# Side-chain swaps in a minibinder against a PIN domain protein

The target was a PIN domain-containing protein from Hyphomicrobiales, and the sequence used may be just one domain of it.

Target sequence: MIGHELREFVDRVMEKRAIDDQDTKMLQREILVDSVMTRDVIDVLIALDRAVVATSASFANYLVTLVVDFAVWESRPTGVIDREKAHWLVTTLSAGEGPTETARRIAFEIVREADRCDEMLIAFAMRKSTFMVPGERLERVLRTN

Starting minibinder, 91 residues: SKRIDALEAIKLSFKEELAKLETPSSIESLGSEYKKAFVDLAFAFAKELDDDSDELKELEKAALKILTGMEELFFAKYNKKSEELAKRLFN

The two are predicted to dock like this:
Amino acid sequence: MIGHELREFVDRVMEKRAIDDQDTKMLQREILVDSVMTRDVIDVLIALDRAVVATSASFANYLVTLVVDFAVWESRPTGVIDREKAHWLVTTLSAGEGPTETARRIAFEIVREADRCDEMLIAFAMRKSTFMVPGERLERVLRTN
Amino acid sequence: SKRIDALEAIKLSFKEELAKLETPSSIESLGSEYKKAFVDLAFAFAKELDDDSDELKELEKAALKILTGMEELFFAKYNKKSEELAKRLFN
């Protein structure tokens, strides 16, 4: 469940297909400033990062911080990435055509920050990529688009 | 000889990084800082391995084993270096 301001933000960003520094400031200072962070909000932001063509360094850094704090310290069990959390994280970070560079940073920083971490997230974070046969993947993407 | 023994490589790198770590601020920070240094080393080592390699699979298993055991190292048993560093900070 996400609020009206976040939905409007997503619509604007999807129209221009980019997230710049000003977008990041608005997200942090106005849209999310008083919000209780939830998995729905996190999922939307990770999906948005995956969907746009370009993101600023400030957005990538903000998103990493936001997800790490939520996953490790703001959701129970605190300090622990149990199997259930790991399954959610791997699912949301690797959706679509696979993880972005920022999604890989998120996984790494969560493993680094957590007191304990399930093997599923560790394995996901340590692997550079698992590709379908490159020609098959590219061909499928071209047909879809 | 040059075969990567992921567990042994991680143990040697961890000891080497322990010797380089600056004085920690608390016993709990000492454990957290060493875990983060280990994670940094393990991921740096993983970048040199193929995703499908047996070496990476062994590194993943070793990382899980070492990370799981890290709390026991710092809260159930002391190593000499960690105890000495903590004494300098908290005495």

The site spanned target residues Phe108 to Ser129, covering two helical stretches and their adjoining loops. It mixed hydrophobic side chains, such as Val111 and Met126, with charged ones, such as Arg112, Glu119 and Arg127.

All structures and binding outcomes here were computed, not measured. Each design was compared with its parent, the best design up to that point, and every swap was made in the binder.

## 1. p.Phe43Trp

Phe43, in the binder's second helix, nestled against the target's Phe108, Val111, Ala125 and Met126. With tryptophan there, predicted binding went down sharply. The complex could not be modelled with confidence, perhaps because the larger double ring overfilled this hydrophobic patch.

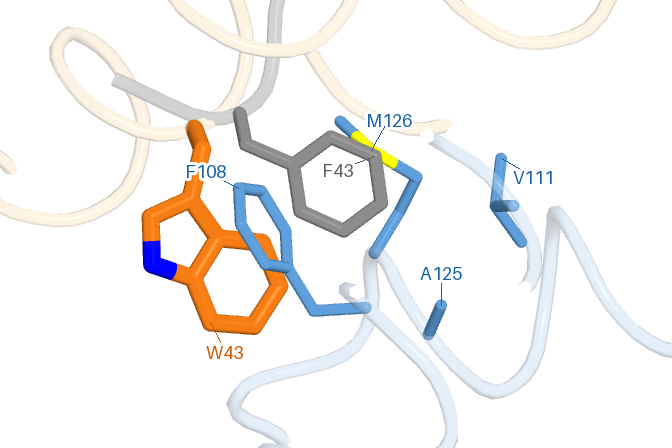
Close-up of p.Phe43Trp, with the old side chain gray, the new one orange, and target residues Phe108, Val111, Ala125 and Met126 blue. Throughout, dashed lines are the polar contacts of just the one model drawn; the text goes by what most predictions agree on, which may be fewer bonds.

## 2. p.Phe43Val

Valine replaced the same phenylalanine on that hydrophobic patch. The predicted interface was far worse than the parent's, and no reliable pose emerged. Valine is also hydrophobic, but was probably too short to bridge the target's helices as the ring had.

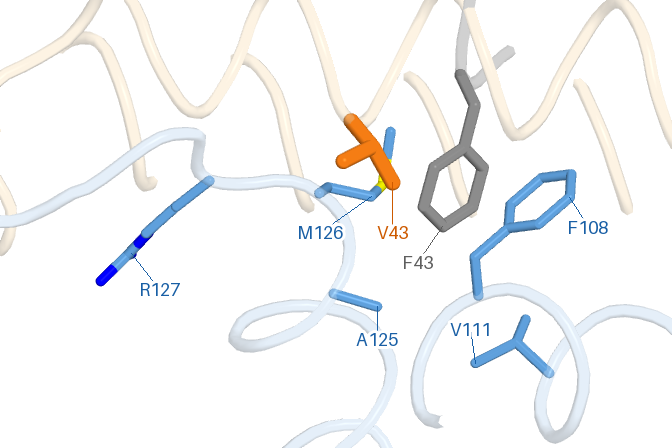
The p.Phe43Val swap laid onto the parent's pose, beside target Phe108, Val111, Ala125 and Met126.

## 3. p.Lys36Trp

Lys36, in binder helix 2, formed a salt bridge with target Glu113 and lay against the similarly charged Arg112. Tryptophan appeared highly detrimental to predicted binding. The binder's placement became uncertain, possibly because a bulky ring had replaced a flexible charge partner.

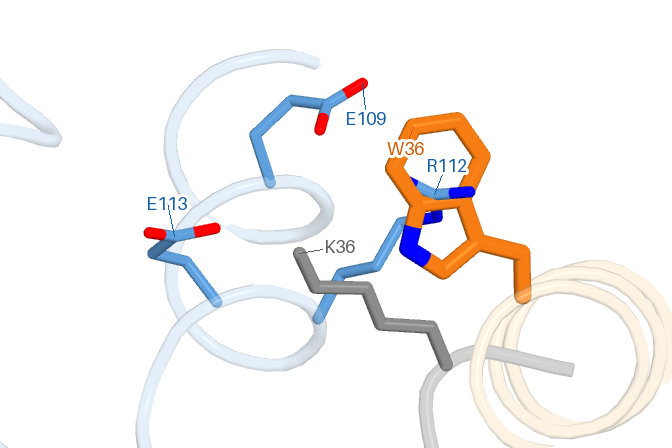
The p.Lys36Trp swap on the parent's pose, near target Glu109, Arg112 and Glu113.

## 4. p.Glu60Phe

Glu60, in binder helix 3, touched target Ala123 and Met126 and paired with the charge of Arg127. With phenylalanine in its place, expected binding fell steeply. No convincing complex formed, suggesting that extra hydrophobic bulk was a poor substitute for the salt bridge.

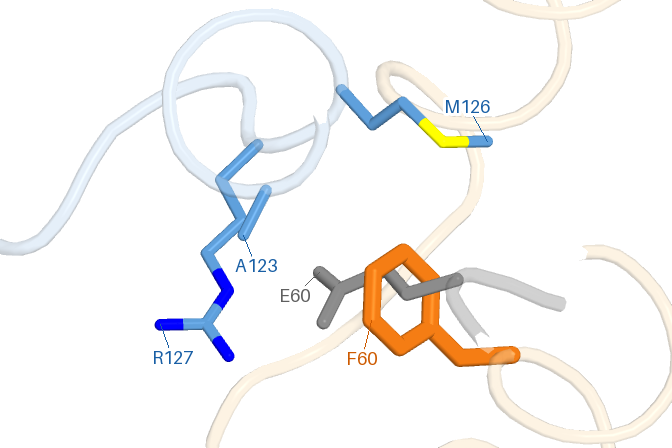
The p.Glu60Phe swap on the parent's pose, with target Ala123, Met126 and Arg127.

## 5. p.Tyr34Phe

Tyr34, in binder helix 2, had no consistent contact with the target. With phenylalanine, the modelled interface was about as good as that of the parent, which was retained. The new ring found no steady partner either, so tyrosine's hydroxyl probably contributed little.

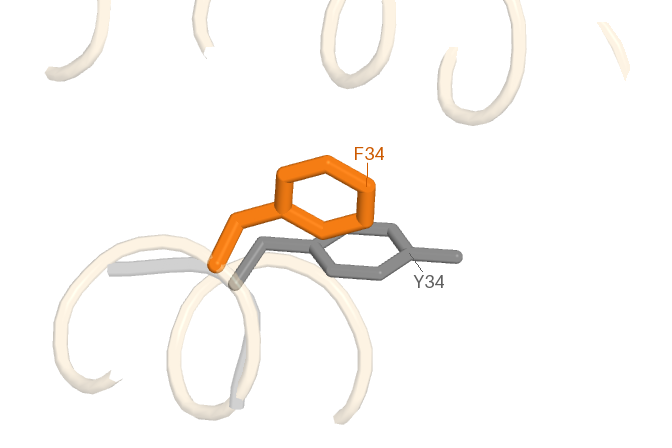
The p.Tyr34Phe swap, with no target residue close enough to draw.

## 6. p.Phe43Ile

Isoleucine took over binder Phe43's position among target Phe108, Val111, Ala125 and Met126. The swap looked very damaging to predicted binding and left no dependable pose. Together with tryptophan and valine, it suggested that this patch needed phenylalanine's size and flat shape as well as its hydrophobicity.

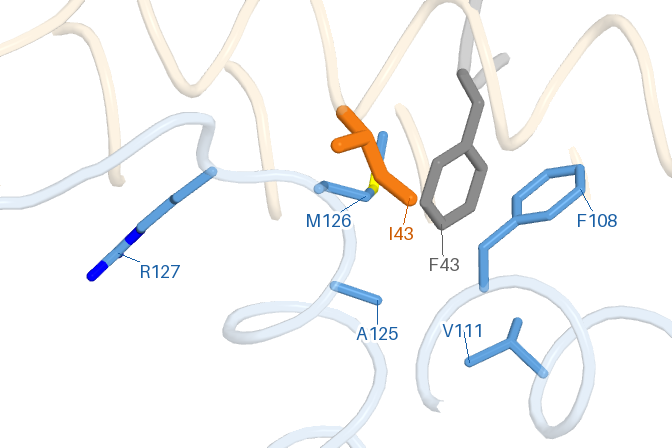
The p.Phe43Ile swap on the parent's pose, facing target Phe108, Val111, Ala125 and Met126.

## 7. p.Asp51Gln

Asp51, in a binder loop, rested against target Arg127, Lys128 and Ser129, hydrogen bonding to the backbone of the latter two. When it became glutamine, computed binding dropped heavily. The binder could not be placed reliably, perhaps because a longer, neutral side chain could not reproduce those backbone bonds.

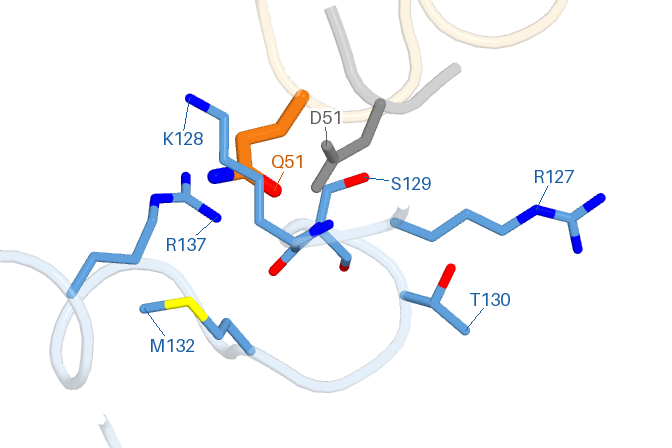
The p.Asp51Gln swap near target Arg127, Lys128 and Ser129.

## 8. p.Lys35Arg

Lys35, in binder helix 2, hydrogen bonded to the backbone of target Ala114. With arginine, the predicted interface was far better, and this design became the parent. Arg35 bonded to the target backbone at both Val111 and Ala114 and leaned on Asp115. Its broad guanidinium group probably helped by reaching carbonyl oxygens that lysine's single amine could not span.

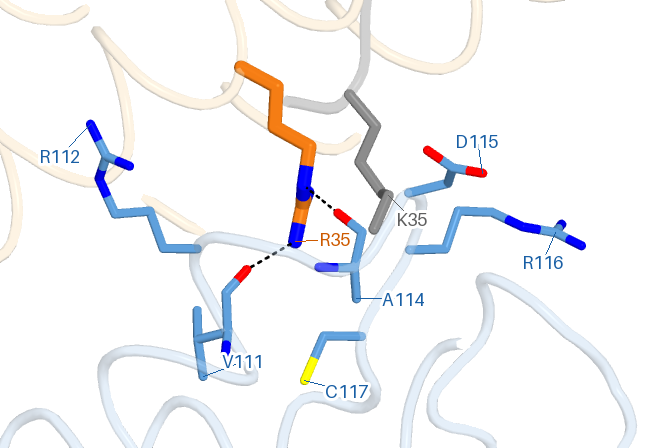
The p.Lys35Arg swap, with the old binder laid onto the new pose, near target Val111, Ala114 and Asp115.

## 9. p.Val39Glu

In the new parent, Val39 of binder helix 2 sat against target Val111 and Arg112. Glutamate appeared severely harmful to modelled binding, and the pose was unresolved. Burying a charge beside Val111 probably cost more than any attraction to Arg112 could repay.

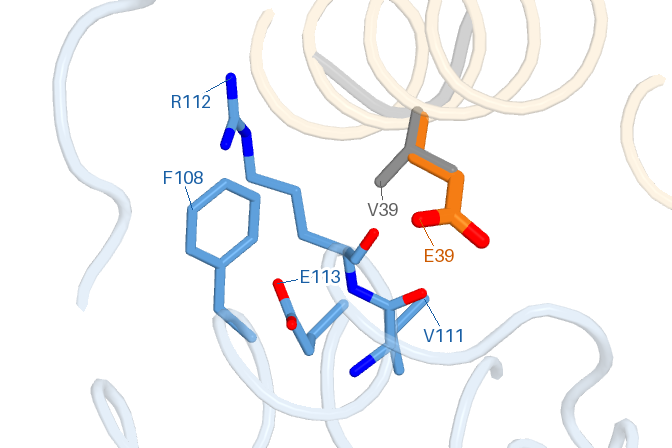
The p.Val39Glu swap on the parent's pose, with target Phe108, Val111 and Arg112.

## 10. p.Lys57Ile

Lys57, in binder helix 3, only grazed target Arg127. With isoleucine there, predicted binding went down. Ile57 brushed target Arg127 and Arg140, while binder Lys47 and Lys61 gained hydrogen bonds to target Lys128 and Thr144, respectively. These contacts did not explain the decline.

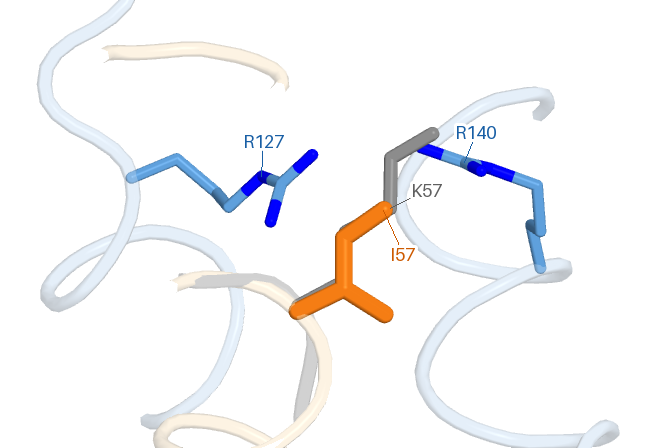
The p.Lys57Ile swap, with the old binder on the new pose, beside target Arg127 and Arg140.

## 11. p.Ser13Tyr

Ser13, in binder helix 1, made no lasting target contact. The computed interface for the tyrosine variant was much worse than the parent's. Tyr13 also lacked a steady target partner, so its contacts offered no explanation, though its bulk might have disturbed the binder's own fold.

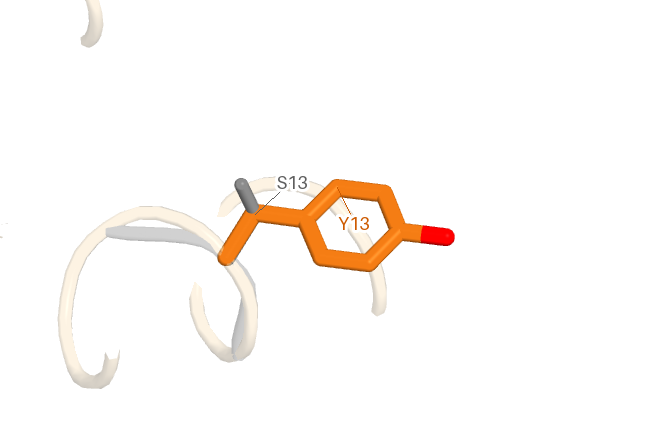
The p.Ser13Tyr swap, with the old binder on the new pose and no target residue in drawing range.

## 12. p.Leu56Phe

Leu56, in binder helix 3, lay against target Arg127. Phenylalanine appeared strongly beneficial to predicted binding and was carried forward with Arg35. The ring reached both Met126 and Arg127 on the target, probably covering that surface more fully.

Elsewhere, binder Val39 met target Phe108, binder Phe74 met target Asp115, and binder Glu71 bonded to the backbone of target Cys117. Some packing was lost, including binder Ala46 against target Met126, so a shift in the overall fit may also have mattered.

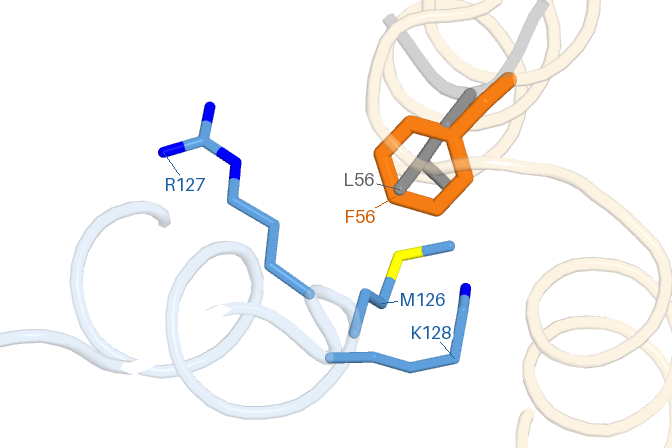
The p.Leu56Phe swap beside target Met126, Arg127 and Lys128.

## 13. p.Leu12Ala

Leu12, in binder helix 1, had no regular partner on the target. When it was trimmed to alanine, expected binding roughly stayed put, and the parent was kept. Ala12 likewise made no steady target contact, suggesting that the interface depended little on this side chain.

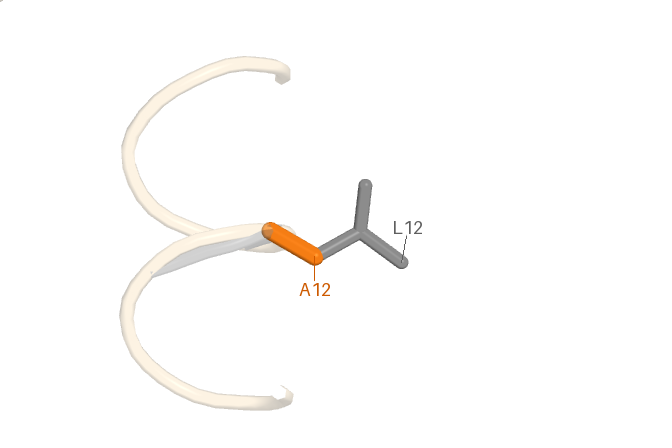
The p.Leu12Ala swap, with the old binder on the new pose and no target residue near enough to show.

## 14. p.Leu64Ile

Leu64, in binder helix 3, pressed against target Glu119. With isoleucine, the predicted interface was far poorer than the parent's. Ile64 touched target Glu119 and Ile122, but among other shifts, binder Phe75 lost contact with target Asp115 and Arg116. Isoleucine branches closer to the backbone, which may have altered how the helix sat.

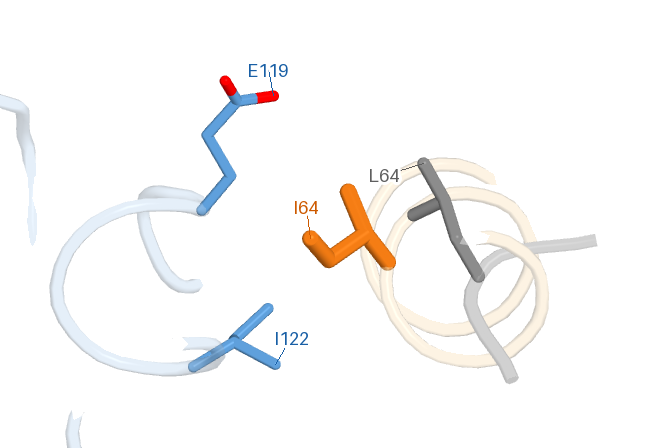
The p.Leu64Ile swap, with the old binder on the new pose, near target Glu119 and Ile122.

## 15. p.Asp40Gln

Asp40, in binder helix 2, formed a salt bridge with target Arg112. Glutamine looked highly detrimental to computed binding. It only skimmed target Phe108 and Arg112. The lost charge pair was the likely cause, and a regained bridge from binder Lys36 to target Glu113 apparently did not compensate.

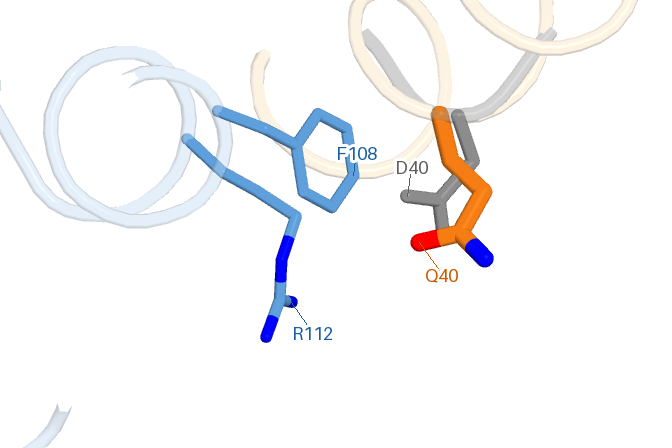
The p.Asp40Gln swap beside target Phe108 and Arg112.

## 16. p.Leu64Lys

Lysine replaced binder Leu64, the neighbor of target Glu119. Predicted binding stayed about level, and the swap was not carried forward. Lys64 touched target Glu119 and Ala123, with its charge near Arg127. Its long hydrocarbon stem may have stood in for leucine, while repulsion from Arg127 offset any attraction to Glu119.

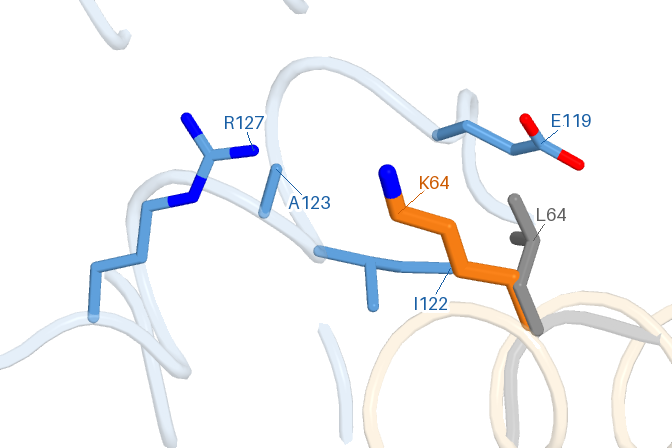
The p.Leu64Lys swap among target Glu119, Ile122, Ala123 and Arg127.

## 17. p.Leu64Asp

Aspartate replaced the same leucine opposite target Glu119. The modelled interface was far worse than the parent's, with no trustworthy pose. A short acid probably repelled Glu119 while lacking the reach of leucine or lysine.

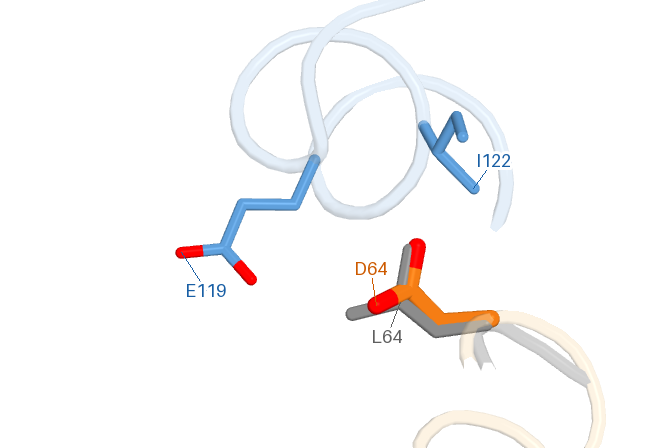
The p.Leu64Asp swap on the parent's pose, near target Glu119 and Ile122.

## What this target wants from a binder

The best design overall was p.Lys35Arg/p.Leu56Phe. It had a confidently modelled interface and was predicted to bind far better than the start.

Its sequence: SKRIDALEAIKLSFKEELAKLETPSSIESLGSEYRKAFVDLAFAFAKELDDDSDEFKELEKAALKILTGMEELFFAKYNKKSEELAKRLFN

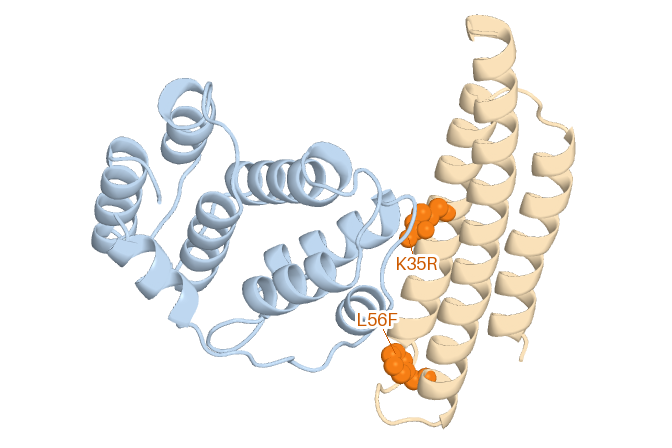
The whole p.Lys35Arg/p.Leu56Phe complex, with the target pale blue, the binder pale orange and the swapped side chains as orange spheres.

The predictions favored a closely fitted hydrophobic center. On the binder, that meant phenylalanine at 43, a small nonpolar valine at 39, and phenylalanine at 56 across target Met126 and Arg127.

Around that center, they favored binder Arg35 and Asp51 for hydrogen bonds to the target backbone, and acids at binder positions 40 and 60 to pair with target Arg112 and Arg127. Binder position 36 did better with lysine than tryptophan, and position 64 accepted leucine or lysine.

The predictions argued against resizing binder Phe43, putting acids at 39 or 64, using isoleucine at 64, or trading the acids at 40, 51 and 60 for the neutral residues tried. They also disfavored tyrosine at 13 and isoleucine at 57, so even binder positions with little target contact deserved care.